# Mutating a minibinder against a phage tail assembly protein

The target was a phage tail assembly protein from Phyllobacteriaceae.

Target sequence: MYRLDPNPTFWAKVTVRPLGGGANEDFRVKFRALPASEYNAYDLNNPEQTRDFLVDTLEDVEDIQTLDGKSLAYSDAIRDQLIDLSHVRLAMVNAYHATFREALSGN

Starting binder sequence: MNYEEIREELEKMYYAFKAFGLTDGMKANKGVFLNVLQYEDEFDDDIDEDEVKDMLSDLFEELQ

Co-folded model of the target and the binder:
Amino acid sequence: MYRLDPNPTFWAKVTVRPLGGGANEDFRVKFRALPASEYNAYDLNNPEQTRDFLVDTLEDVEDIQTLDGKSLAYSDAIRDQLIDLSHVRLAMVNAYHATFREALSGN
Amino acid sequence: MNYEEIREELEKMYYAFKAFGLTDGMKANKGVFLNVLQYEDEFDDDIDEDEVKDMLSDLFEELQ
Repeated sequence: MYRLDPNPTFWAKVTVRPLGGGANEDFRVKFRALPASEYNAYDLNNPEQTRDFLVDTLEDVEDIQTLDGKSLAYSDAIRDQLIDLSHVRLAMVNAYHATFREALSGN
Repeated sequence: MNYEEIREELEKMYYAFKAFGLTDGMKANKGVFLNVLQYEDEFDDDIDEDEVKDMLSDLFEELQ
């Protein structure tokens, strides 16, 4: 039995490579899996469309802290801060697409 | 990763994207898929990224 979810979501690990070097840091993002009509319309070579893609897909975050170690919960403000950091933005885009490496065999 | 390994991973991603009807976006966003592979493993020193994009284009022609 298959249950149709028109807005399926999935959790992905986002690995961030720090700009100054050092150990990678991870956080988790809950993404909305875009239907084909929405995904196929994005041009992710365009920075503005990449931002829109992440705004459209990013549903929740976990394992994010301030520099003094306080946990941060999801908010639109935290989402926008993550997207504005180019190395974090890249890591989130990669995390979304890497999920499909584990998807069904493409036959 | 050498060219053979890269091709195998691109085929896996292509079939996954095809199963979800996402191949138009995959064709438009080839650079993202190179970034995904490079983020998890380094390409060998003799790998040319433009040739990897050509491999992906060849996959679309072979598998349409």

All structures and binding effects described here were computed rather than measured.

## Trial 1: Glu9→Tyr and Gly25→Ala

Together, Glu9→Tyr and Gly25→Ala weakened the predicted interaction with the target. In the starting binder, Glu9 formed a salt bridge with target Arg101, and the Gly25 backbone hydrogen-bonded to target Asn40. The mutant could not be placed reliably on the target. Either the lost charge or crowding by the added methyl group might have been responsible. The starting sequence remained the working design.

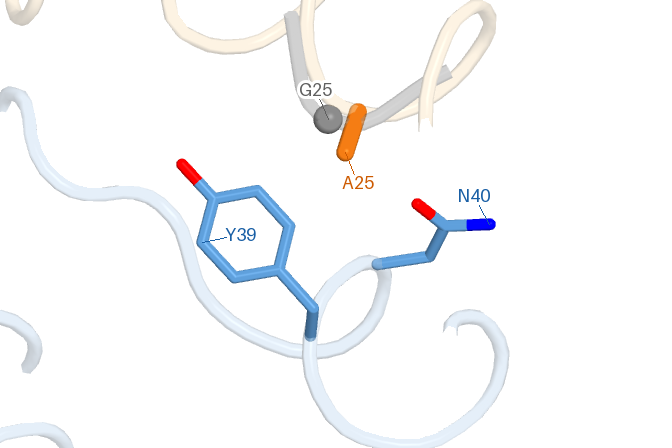
Gly25→Ala with target Tyr39 and Asn40, showing the old residue in gray, the new one in orange and the target residues in blue. Only one of the repeated predictions is pictured each time, with dashes for its possible hydrogen bonds; the text goes by what most predictions agree on, which may be fewer bonds.

## Trial 2: Met13→Phe

With Met13→Phe, the modelled complex seemed far more tightly bound. Methionine, in the binder's first helix, had rested against target Arg101. Phenylalanine kept that contact and also reached target His97 and Ala98, while binder Lys12 gained packing against the same arginine. The broad, rigid ring probably covered this stretch of target helix better than a flexible chain could. The mutation entered the working design.

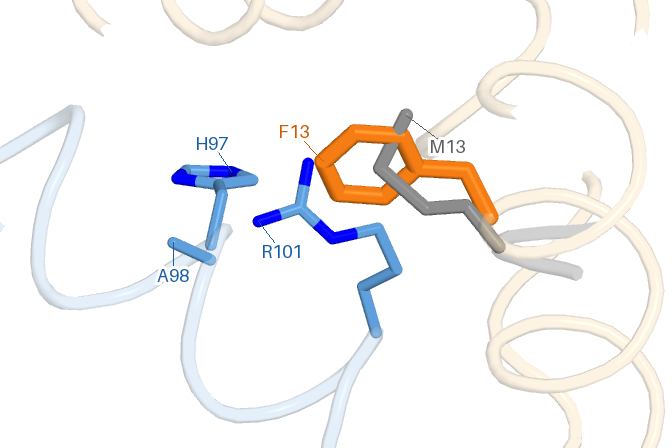
Met13→Phe with target His97, Ala98 and Arg101.

## Trial 3: Gln38→Ala

For the binder carrying Gln38→Ala, predicted association was on par with the working design. At this site in the second helix, both residues only grazed target Arg17, suggesting that the glutamine amide contributed little. The mutation was not kept.

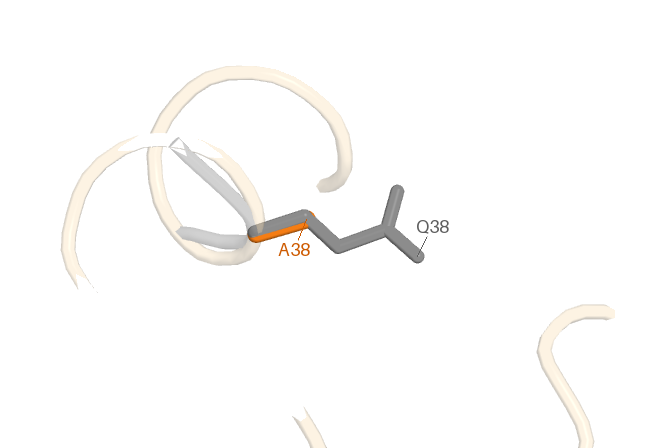
Gln38→Ala, with no target residue close enough to be drawn.

## Trial 4: Met26→Ser

The Met26→Ser variant had much lower predicted affinity than the working design. Methionine, in the second helix, had only brushed target Tyr39, and serine scarcely reached target Asn40. Elsewhere, binder Lys12, Asp24 and Phe33 lost their packing against target Arg101, Asn40 and His97, respectively, although binder Asp41 gained a salt bridge to the arginine. Methionine may therefore have helped position other binder residues, and it was retained.

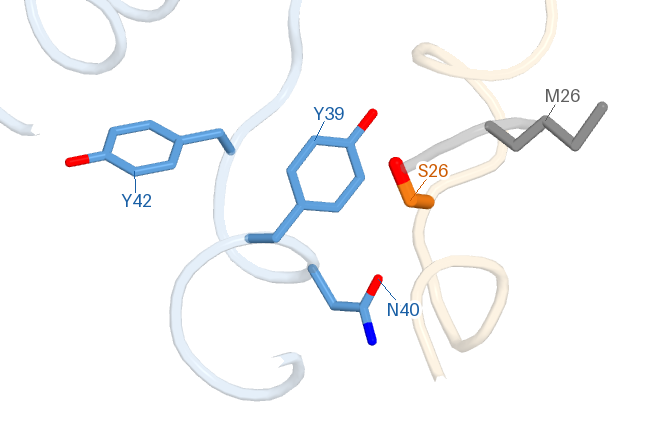
Met26→Ser with target Tyr39, Asn40 and Tyr42, the old binder overlaid on the new pose.

## Trial 5: Ala28→Lys and Tyr39→Gln

Modelling suggested that Ala28→Lys and Tyr39→Gln together enhanced recognition of the target. Both lay in the second helix. Lysine preserved alanine's backbone hydrogen bond to target Asn45 and added hydrogen bonds to the backbone of target Asn40 and Ala41. Its long, positively charged side chain is well suited to reaching carbonyl oxygens at the end of a helix.

Binder Tyr39 had hydrogen-bonded to the backbone of target Thr15 and Arg17, and lain against those residues and target Leu90, Ala91 and Asn94. Glutamine kept only the packing against Asn94 and a bond from its own backbone to Arg17, but added a hydrogen bond to Asn94. Binder Val32 also gained contact with target Val93. The new polar contacts may have outweighed the lost packing, though neither mutation could be credited alone. Both were carried forward.

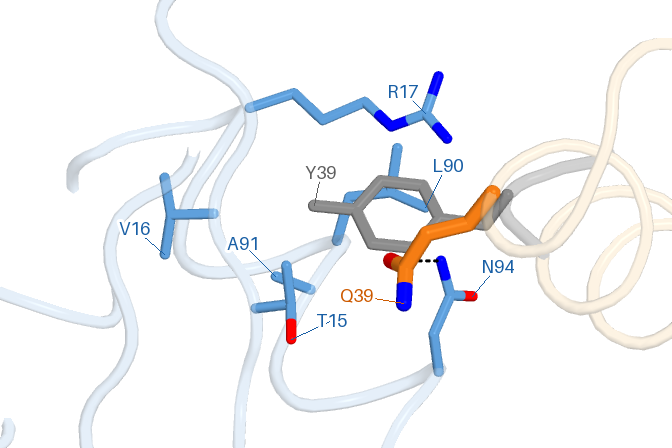
Binder Tyr39→Gln with target Thr15, Val16, Arg17, Leu90, Ala91 and Asn94.

## Trial 6: Leu22→Ala and Val36→Ala

Evaluated as a pair, Leu22→Ala and Val36→Ala severely hurt predicted binding. In the binder's second helix, position 22 still touched target Ala36 and Tyr39 but no longer reached Phe100. Position 36 lost target Ala98, while keeping Asn94 and gaining a backbone hydrogen bond to it. Among other shifts, binder Phe17 and Phe20 lost contact with target His97 and Ala103, respectively. The shorter side chains probably left the hydrophobic interface underfilled, and both were discarded.

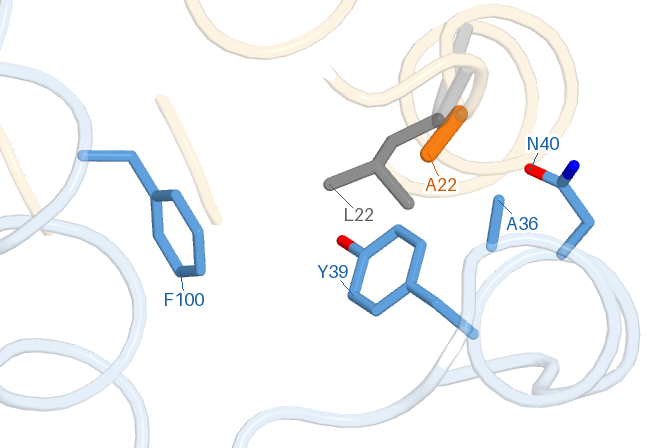
Leu22→Ala with target Ala36, Tyr39, Asn40 and Phe100.

## Trial 7: Thr23→Ile

The predicted effect of Thr23→Ile was a stronger interaction with the target. Both residues, near the start of the second helix, made only glancing contact with target Asn40, so the contacts did not explain the gain. Ile23 joined the working design.

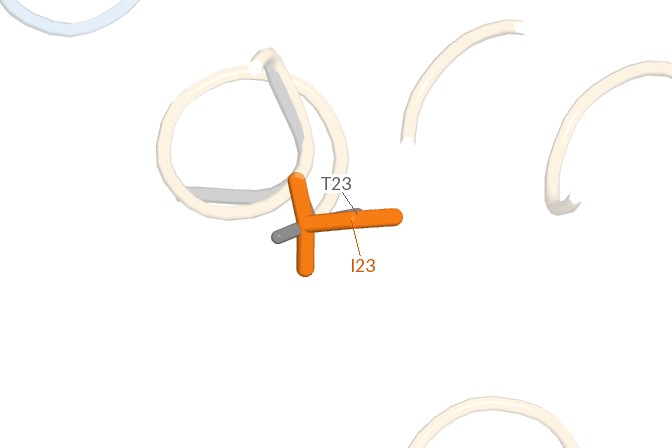
Thr23→Ile, with no target residue near enough to be shown.

## Trial 8: Phe13→Met

With the reversion Phe13→Met, the modelled complex seemed far more loosely bound. In the working design, the ring lay against target Ala98 and Arg101. Methionine touched only the arginine, and binder Lys12 lost its packing there. This mirrored trial 2 and supported the value of the ring, so Phe13 stayed.

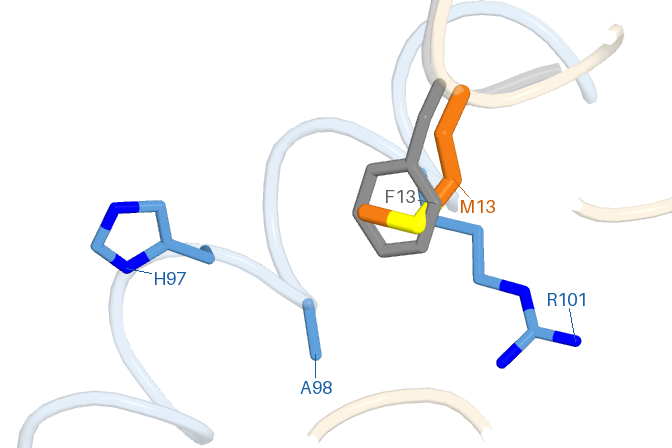
Phe13→Met with target His97, Ala98 and Arg101.

## Trial 9: Phe13→His

For the binder carrying Phe13→His, predicted association was disfavored relative to the working design. Histidine still packed against target Arg101 and added a hydrogen bond to it, but lost target Ala98. A smaller, polar ring apparently could not replace phenylalanine's nonpolar coverage, and the mutation was dropped.

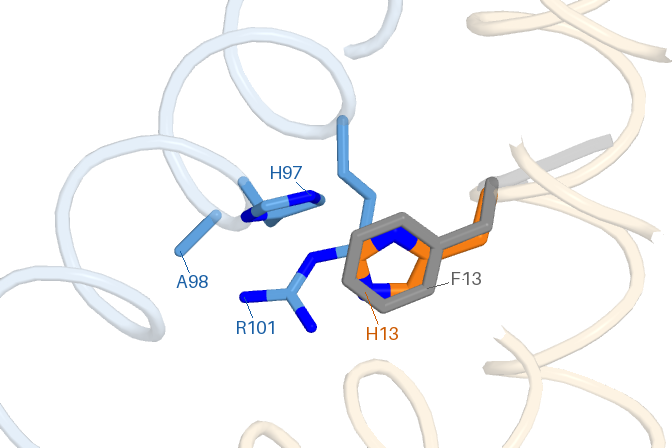
Phe13→His with target His97, Ala98 and Arg101.

## Trial 10: Lys12→Arg and Phe33→Trp

The variant combining Lys12→Arg and Phe33→Trp had much lower computed affinity than the working design. Binder Lys12 had leaned on target Arg101, and binder Phe33 on target His97. No dependable bound arrangement emerged for the mutant. Although charge and aromatic character were conserved, either larger side chain might have fitted poorly. Neither was kept.

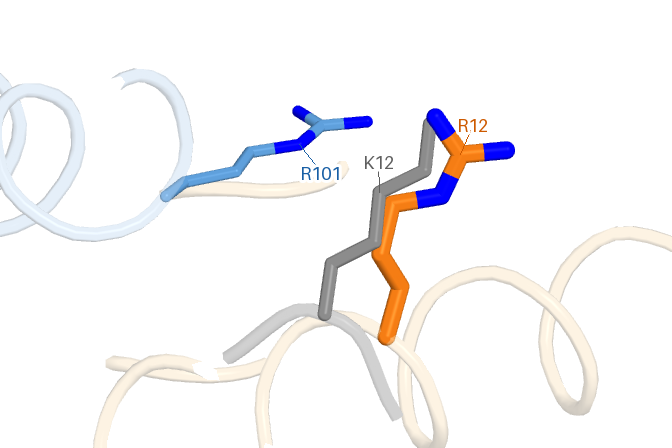
Lys12→Arg with target Arg101.

## Trial 11: Met26→Trp

Modelling suggested that Met26→Trp greatly hindered recognition of the target. Like methionine, tryptophan hardly met target Tyr39. Binder Asn29 gained a hydrogen bond to that tyrosine and binder Gln39 gained one to the backbone of target Thr15, while binder Lys28 lost its bond to target Ala41. These changes did not readily explain so large a penalty. Since both smaller and larger residues fared badly, fit within the binder may have mattered here. Met26 remained.

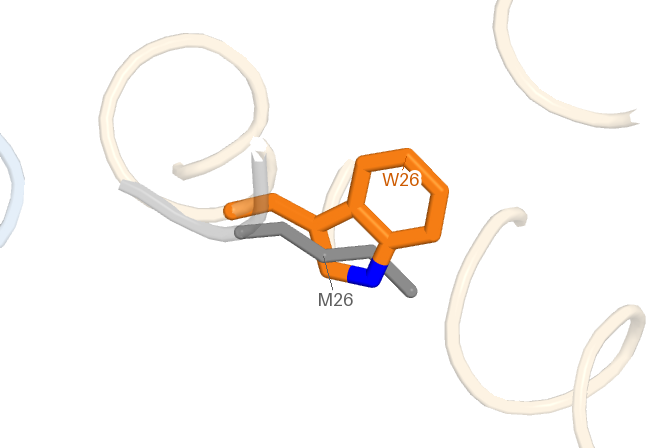
Met26→Trp, with no target residue close enough to appear.

## Trial 12: Phe17→Leu

When evaluated, Phe17→Leu badly hurt predicted binding. Phenylalanine had extended from the first helix to target Tyr39, His97 and Phe100, bridging two target helices. The leucine variant had no trustworthy placement. Hydrophobicity alone was probably insufficient among these aromatic residues, which can pack against a ring by its face or edge. Phe17 was retained.

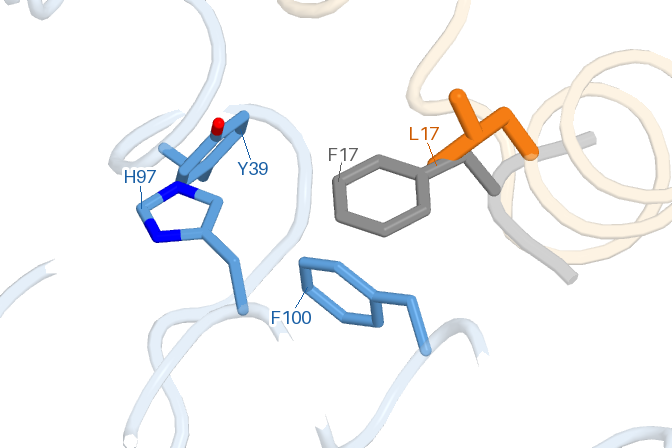
Phe17→Leu with target Tyr39, His97 and Phe100.

## Trial 13: Lys12→Asn and Met26→Leu

Together, Lys12→Asn and Met26→Leu greatly weakened the predicted interaction. Lysine had packed against target Arg101 and methionine had skimmed target Tyr39, but the mutant's position was too uncertain to assign contacts. The result fitted the earlier sensitivity of binder position 26, although shortening the lysine could also have contributed. The pair was discarded.

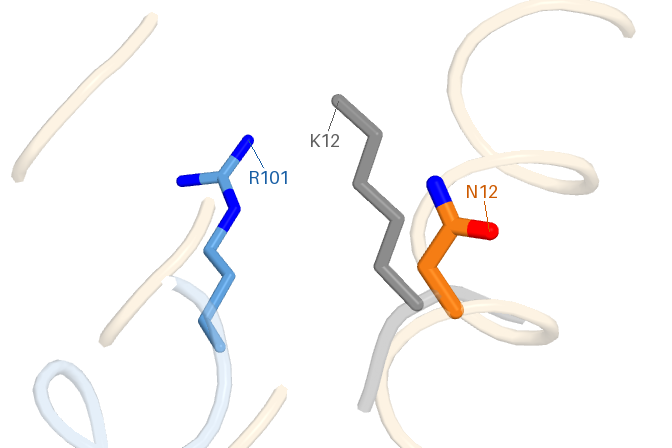
Lys12→Asn with target Arg101.

## Trial 14: Gly25→Val and Val32→Tyr

With Gly25→Val and Val32→Tyr, the modelled complex seemed much more loosely bound. Binder Gly25 had hydrogen-bonded through its backbone to target Asn40, and binder Val32 had nestled among target Leu44, Val93 and His97. No reliable complex was found for the mutant. Extra bulk at either site could have held the second helix away from the target. Neither mutation was adopted.

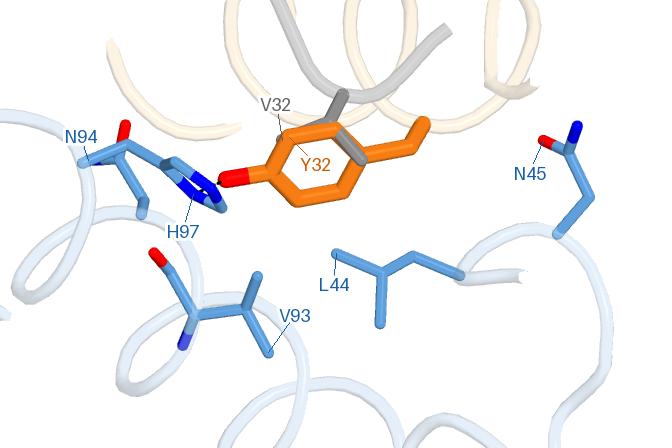
Val32→Tyr with target Leu44, Asn45, Val93, Asn94 and His97.

## Trial 15: Gly21→Arg

For the binder carrying Gly21→Arg, predicted association roughly matched the working design. This residue, in the loop between the helices, kept its backbone hydrogen bond to target Asn40. That contact needed no particular side chain, which may explain the tolerance. Gly21 stayed.

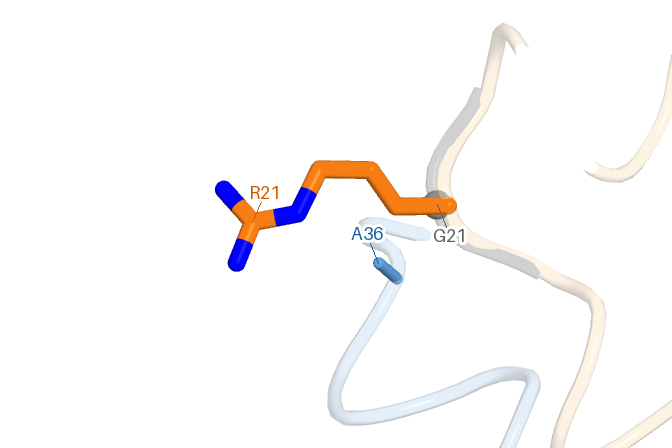
Gly21→Arg with target Ala36.

## Trial 16: Phe17→Val

The Phe17→Val variant had far lower predicted affinity than the working design. Valine still touched target Phe100 but fell short of target Tyr39 and His97. Binder Lys12 and Phe13 also lost contact with target Arg101 and Ala98, respectively, although binder Val36 now reached His97. As with leucine, an aliphatic side chain seemed unable to stand in for the ring, and it was rejected.

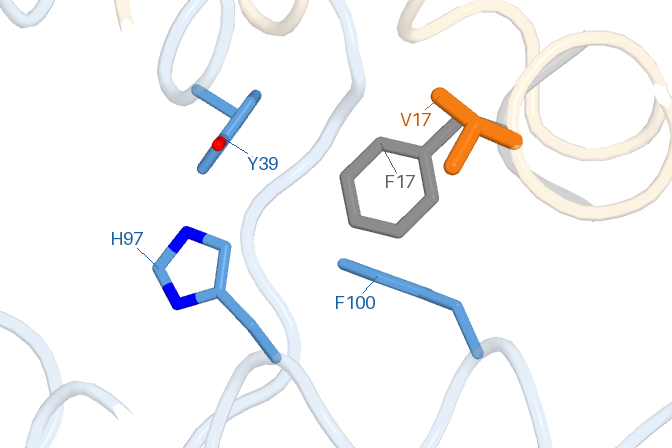
Phe17→Val with target Tyr39, His97 and Phe100.

## Trial 17: Glu40→Trp

Modelling suggested that Glu40→Trp hindered recognition of the target. Glutamate, in the second helix, had formed a salt bridge with target Arg101. Tryptophan packed against the arginine instead, and binder Phe20 lost contact with target Ala103. Charge pairing was probably worth more here than aromatic surface, and Glu40 was retained.

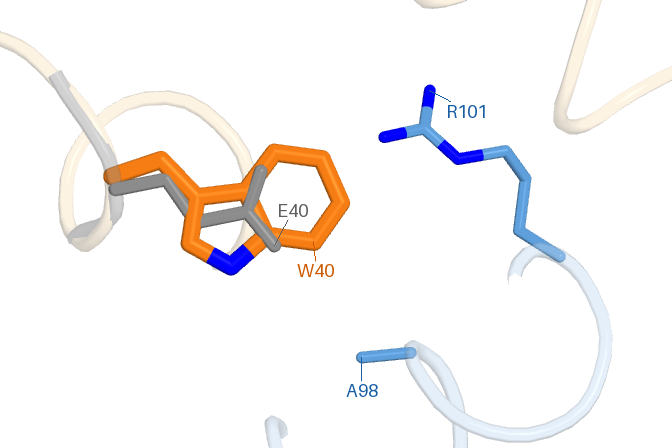
Glu40→Trp with target Ala98 and Arg101.

## The design with Met13→Phe, Thr23→Ile, Ala28→Lys and Tyr39→Gln

The best design overall carried these four mutations. It had a confidently modelled interface and was predicted to bind far better than the starting binder.

Final binder sequence: MNYEEIREELEKFYYAFKAFGLIDGMKKNKGVFLNVLQQEDEFDDDIDEDEVKDMLSDLFEELQ

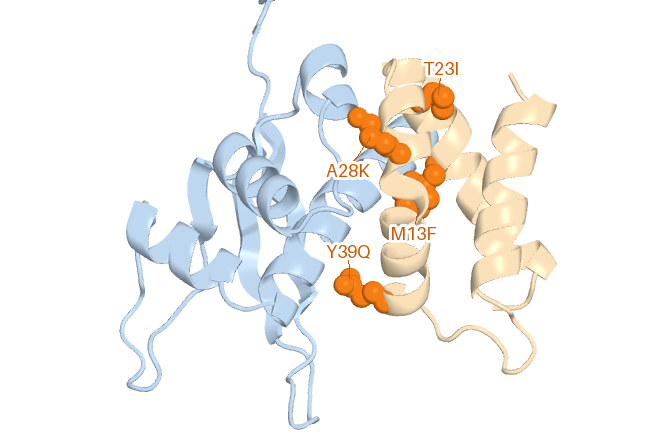
The final complex, with the target in pale blue, the binder in pale orange and side chains that differ from the start as orange spheres.

The predictions favored a binder with phenylalanine at position 13, against target Ala98 and Arg101, and at position 17, among target Tyr39, His97 and Phe100. Binder Leu22, Val32, Phe33 and Val36 extended this nonpolar surface, although each was changed only in a paired mutation.

Around that core, the favored design paired binder Glu9 and Glu40 with target Arg101. Binder Gly21, Gly25, Lys28 and Asn29 hydrogen-bonded along the target segment from Asn40 to Asn45, and binder Gln39 to target Asn94. Lys28 and Gln39 were favored as a pair, while Ile23 and Met26 were preferred despite little direct contact.

The predictions argued against methionine or histidine at binder position 13, smaller aliphatic residues at 17, replacing Met26, and trading the charge at 40 for aromatic bulk. Less directly, the paired mutations cautioned against trimming positions 22 and 36 or enlarging 25, 32 and 33.